# A nanobody against a bacterial RpiB/LacA/LacB family sugar-phosphate isomerase

The binder covers a patch near the N-terminus of the target, a bacterial sugar-phosphate isomerase of the RpiB/LacA/LacB family. A strand runs through the patch, offering backbone groups, leucines and a glutamate, with helices and arginine-bearing loops around it. The binder is a 126-residue nanobody that reaches this surface mostly through CDR3.

Target sequence: MATVSLGADERTALTDALLAELGQRGHELTLHGALAGSGEEWARVGELVARDVVSGRTATGIACCHTGTGVCIAANKVTGARAALCADAGIALGARRWNDANVLCLSLARTRPGDLPAILDAWFDGGPVDEAERANLAHVGLLERLR

Starting design: DVQLVESGGGLVQAGGSLRVSCAASGRTSSIKGYGWFRQAPGKEREFVAAIQVRDDTTYYADSVKGRFTISRDSAKNTVYLQMNSLKPEDTAVYYCAAVNYILRNGPDSPVTYDYWGQGTQVTVSS

All structures and binding effects here come from computation, not measurement. Residues are numbered sequentially along each chain, without an antibody numbering scheme. Mutations are always in the binder, and each design is built on and compared with the best so far, called the incumbent.

## 1. R54N and I102R

R54, in CDR2, forms a salt bridge with target E28. I102, in CDR3, rests against the same glutamate and makes a backbone hydrogen bond with target L29. Together, R54N and I102R make predicted binding weaker.

The variant has no reliable placement on the target, so its contacts are unknown. Asparagine gives up the charge at 54, and the new arginine at 102 apparently does not compensate, but either mutation could be responsible.

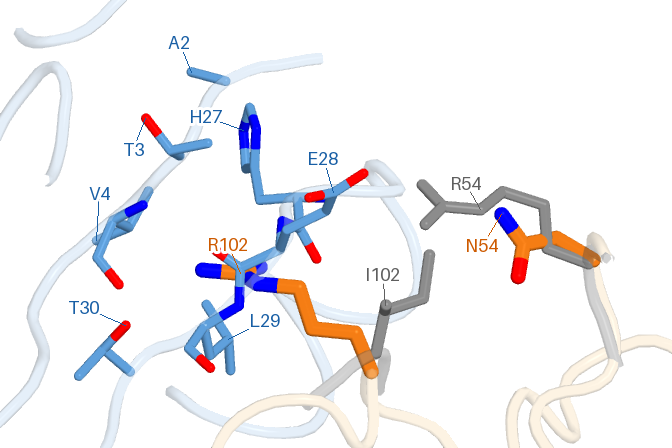
I102R and R54N laid onto the earlier pose near target T3, E28, L29 and T30, with old side chains gray, new ones orange and target residues blue. Dashes in these pictures mark polar contacts in a single prediction; a bond that most other predictions lack is treated as absent in the text.

## 2. Y101P and T112I

Next come Y101P and T112I, both in CDR3. Y101 lies against target L19 and L29, and T112 against target L31. The pair is predicted to hurt binding.

The bound arrangement is uncertain. Proline removes an aromatic ring from the leucine surface and constrains the backbone, which could explain the loss, though T112I may contribute.

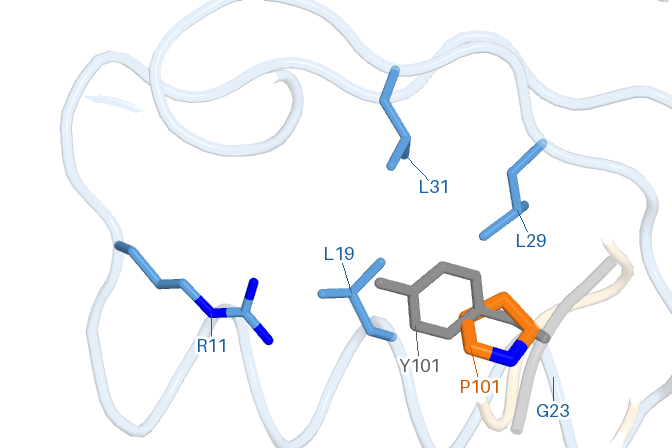
Y101P laid onto the earlier pose near target L19, L29 and L31.

## 3. I102L

This design changes only the isoleucine that meets target E28 and bonds to the L29 backbone. With the incumbent as the baseline, I102L lowers predicted affinity.

No dependable pose emerges. The two side chains have the same size and similar hydrophobicity, so shape is the likely issue. Isoleucine branches at its β-carbon and favors an extended backbone, which may help CDR3 align with the target strand.

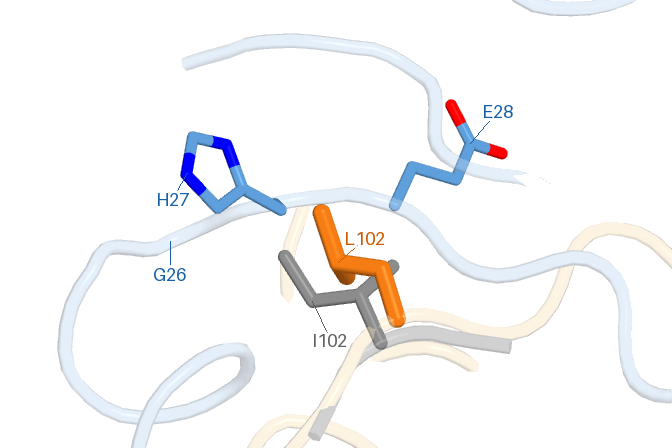
I102L beside target G26, H27 and E28.

## 4. R104L and V111T

R104 touches target T3, E28 and L29, forms a salt bridge with E28, and hydrogen-bonds to the backbones of target L29 and R57. The V111 backbone hydrogen-bonds to target R11. What R104L and V111T do to predicted binding is reduce it.

The new contacts cannot be read with confidence. Leucine lacks arginine's reach and polar tip, while threonine adds a hydroxyl to a nonpolar position. This design cannot separate the two effects.

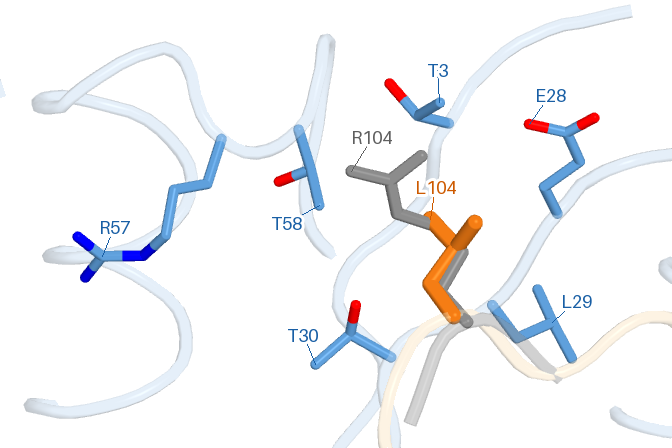
R104L near target T3, E28, L29, T30 and R57.

## 5. L103S and R104T

L103 leans on target L31, and its neighbor R104 spans the surface from target T3 to R57. The variant carrying L103S and R104T should bind less tightly than the incumbent, according to the prediction.

Its position on the target is unresolved. Two short polar side chains probably cover less of the strand than leucine and arginine do, though neither mutation is tested alone.

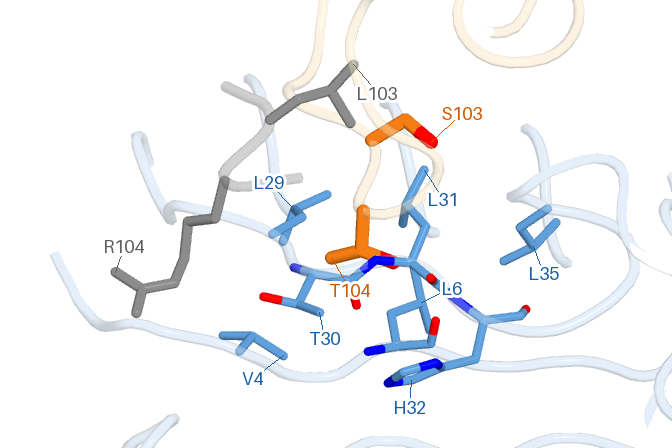
R104T and L103S laid onto the earlier pose near target L29, T30, L31 and L35.

## 6. N100S and L103I

N100, in CDR3, only grazes target G23 and Q24, while L103 contacts target L31. N100S with L103I makes predicted binding stronger. Both mutations carry forward in the new incumbent.

S100 just brushes G23, and I103 makes slight contact with target L29. These sparse contacts do not explain the gain. A smaller residue at 100 or β-branching at 103 might suit the loop's bound shape, but the credit belongs to the pair.

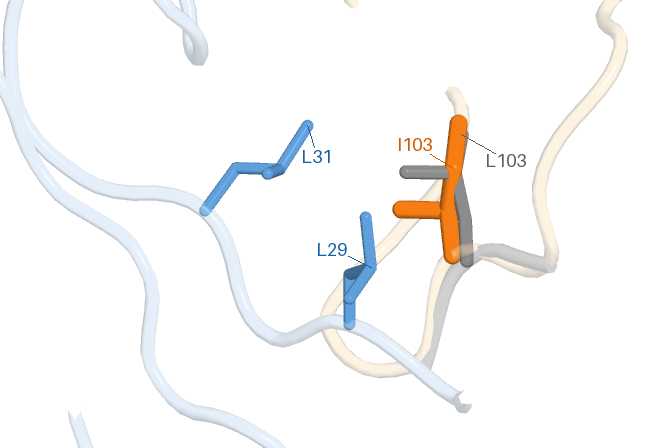
L103I beside target L29 and L31.

## 7. I102L

Consider I102L again, now flanked by S100 and I103. I102 still sits against target E28 with its backbone bonded to target L29. The mutation is expected to hurt binding.

Once more the leucine variant lacks a trustworthy pose. Seeing the same result in two backgrounds supports the inference that isoleucine's shape matters here.

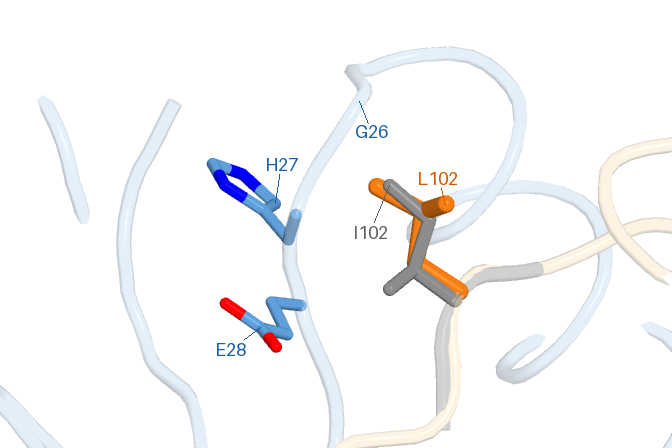
I102L near target G26, H27 and E28.

## 8. S100N and I102L

S100N restores the original asparagine where serine skims target G23, and I102L replaces the isoleucine at target E28 and L29. Against the incumbent baseline, the pair lowers predicted affinity sharply.

The docking is too uncertain to describe. The drop is larger than for I102L alone, which suggests that serine is preferable at 100, at least alongside L102.

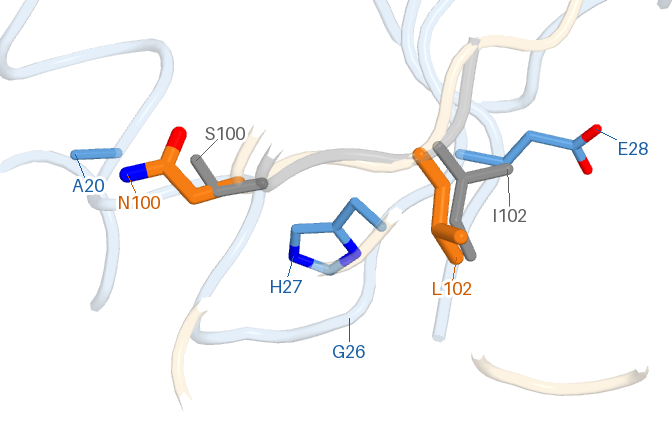
I102L and S100N with target A20, G26, H27 and E28.

## 9. P107M

P107 lies in CDR3 and has no consistent contact with the target. The predicted effect of P107M is to reduce binding.

The variant finds no well-defined pose, and there is no lost side-chain contact to blame. Proline restricts backbone motion, so it may hold the neighboring contact residues in position better than flexible methionine does.

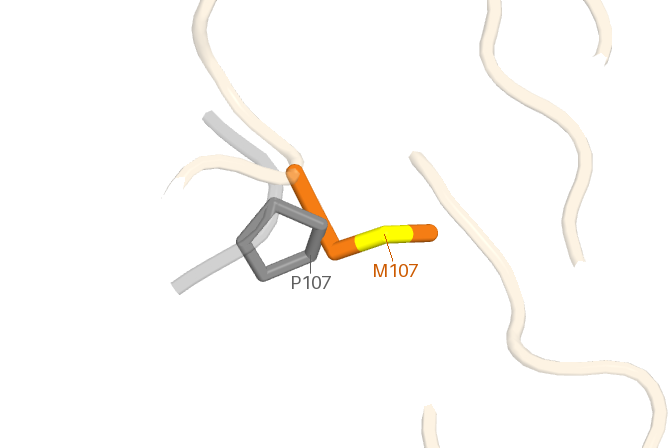
P107M, with no target residue close enough to be drawn.

## 10. S100N and P107M

This design combines S100N, at the light contact with target G23, and P107M, away from the target surface. The variant is expected to bind less tightly than the incumbent.

Its placement is again uncertain. P107M alone gives a broadly similar loss, so this design adds little evidence about position 100.

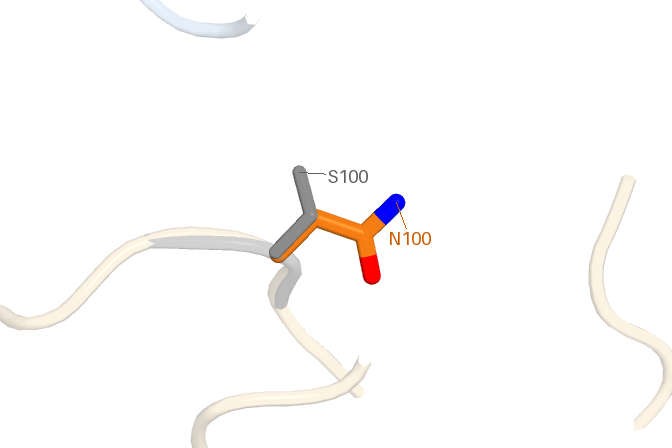
S100N, with no target residue near enough to appear.

## 11. R54Q and N105G

In the incumbent, R54 both rests on target E28 and pairs with its charge. N105, in CDR3, contacts target T30 and hydrogen-bonds to the backbone of target L31. R54Q with N105G makes predicted binding much weaker.

No credible bound arrangement remains. Glutamine cannot form the salt bridge, and glycine removes a side chain while loosening the loop. Anchors at both ends of the strand may be lost, in unknown proportion.

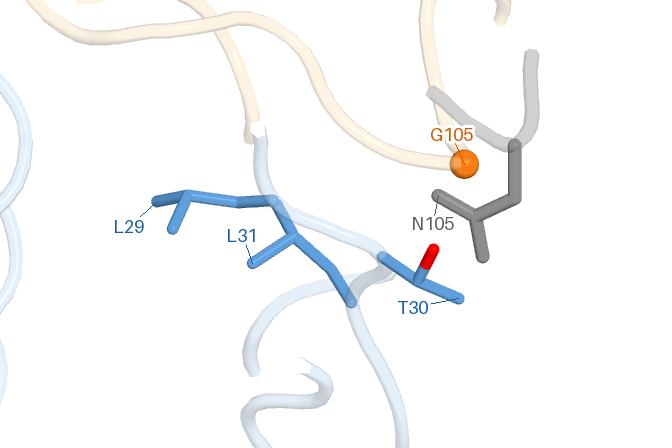
N105G laid onto the earlier pose near target L29, T30 and L31.

## 12. V111T

Now take V111T alone. Besides its backbone hydrogen bond to target R11, V111 nestles against target A36 and G37 in the incumbent. The mutation is predicted to hurt binding badly.

The threonine variant cannot be placed reliably. It keeps nearly the shape of valine but swaps a methyl for a hydroxyl. The likely cost is burying that polar group against a small nonpolar surface.

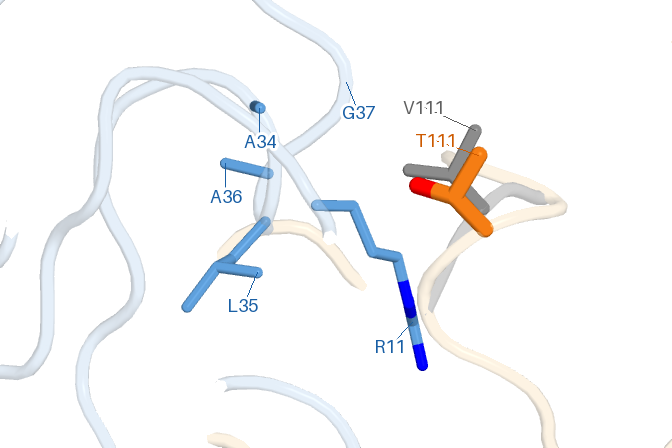
V111T among target R11, L35, A36 and G37.

## 13. D114N

D114, late in CDR3, forms a salt bridge with target R11 in the starting design but only grazes it in the incumbent. D114N keeps predicted affinity at about the incumbent's baseline and is not carried forward.

N114 has no steady contact with the target. The charge seems to contribute little in this background, plausibly because the interaction is already marginal.

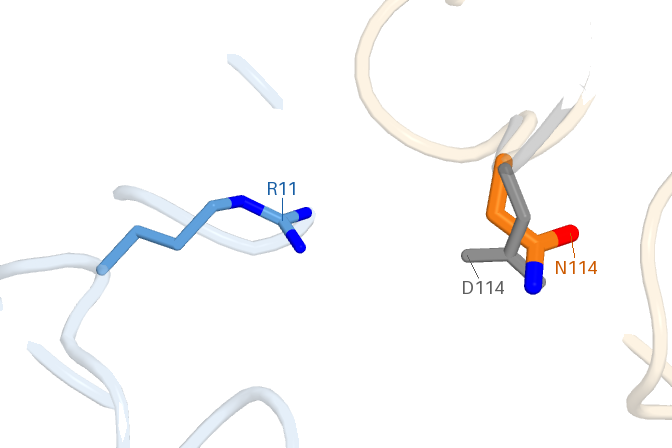
D114N near target R11.

## 14. G106N

G106 sits between N105 and P107 and makes no lasting contact with the target. What G106N does to modelled binding is reduce it.

The pose becomes uncertain, and direct contacts offer no explanation. Glycine allows backbone angles that are harder for other residues to adopt, and the loop may need that freedom as it leaves the strand.

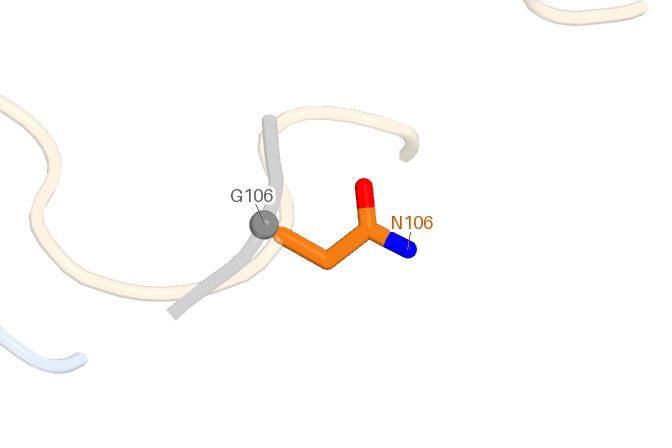
G106N, with no target residue within drawing range.

## 15. V99R

V99, near the start of CDR3, has no regular contact with the target. The V99R variant is predicted to bind much more tightly than the incumbent, and it becomes the new incumbent.

R99 makes no steady target contact either, but I103 now settles against target L31. The arginine may act indirectly, perhaps by supporting the loop's bound conformation. The contacts alone do not account for so large a gain.

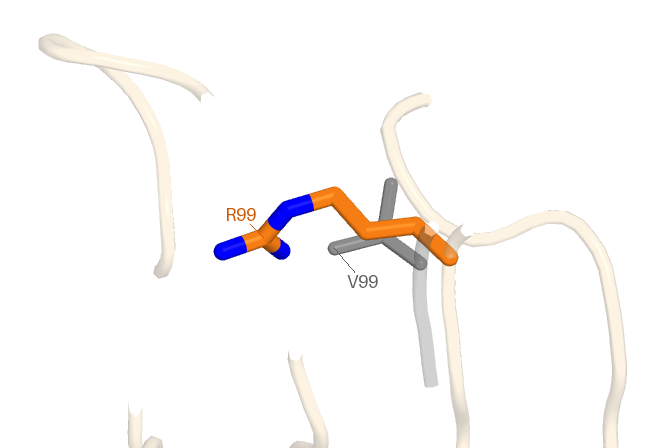
V99R, with no target residue close enough to be shown.

## 16. R104S and V111Y

R104 still touches target T3, E28 and L29 and bonds to the backbones of target L29 and R57, though it no longer forms a salt bridge. V111 contacts target A36 and G37 and bonds through its backbone to target R11. R104S with V111Y makes predicted binding much weaker.

S104 keeps the E28 contact and the backbone pairing with L29, and adds hydrogen bonds to T30 and the L29 backbone. It loses T3, R57 and the packing against L29. Y111 retains R11 and G37 but loses A36, whose backbone now hydrogen-bonds to binder S109. The new bonds apparently do not make up for the lost reach and fit, though the mutations cannot be judged separately.

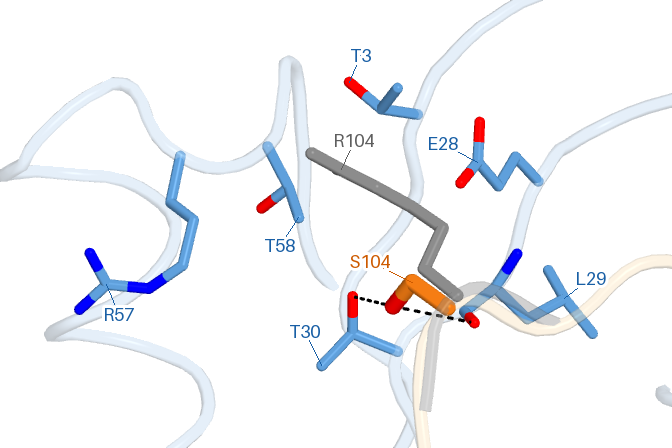
R104S near target T3, E28, L29, T30 and R57.

## The final design

The best design overall is design 15, which carries V99R, N100S and L103I. It is predicted to bind far better than the starting design, with moderate confidence in the modelled interface.

Final sequence: DVQLVESGGGLVQAGGSLRVSCAASGRTSSIKGYGWFRQAPGKEREFVAAIQVRDDTTYYADSVKGRFTISRDSAKNTVYLQMNSLKPEDTAVYYCAARSYIIRNGPDSPVTYDYWGQGTQVTVSS

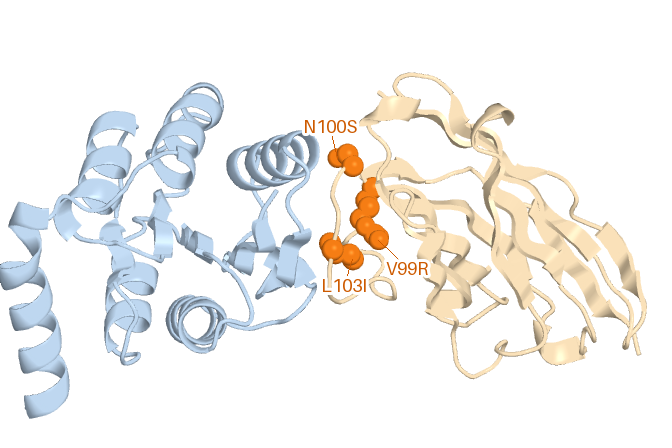
The whole final complex, with the target pale blue, the binder pale orange and the side chains that differ from the start as orange spheres.

## What this target wants from a binder

The predictions favor a CDR3 that runs along target E28 to L31, with the backbones of binder I102 and R104 bonded to target L29. Nonpolar binder side chains cover the target's leucines: Y101 lies on L19 and L29, while I103 shares L31 with T112. Position 102 prefers isoleucine even to leucine.

Polar binder residues complete the strand interface. R54 supplies a positive charge for target E28, the long R104 reaches target T3 and R57, and N105 meets target T30 and L31. Every design that replaces one of these fares worse in the predictions, but always with a second mutation, so their individual worth is uncertain. The same caveat applies to Y101 and T112.

Beside target A36 and G37, binder position 111 favors a compact nonpolar valine, with its backbone bonded to target R11. Binder D114 forms a salt bridge with R11 in the final design, although its charge appears dispensable in an earlier background.

Residues with little or no target contact matter too. The predictions favor R99, S100 together with I103, and the original G106 and P107, probably for their effect on loop shape. They argue against leucine at 102, a hydroxyl at 111, and asparagine or methionine in place of the glycine and proline, respectively.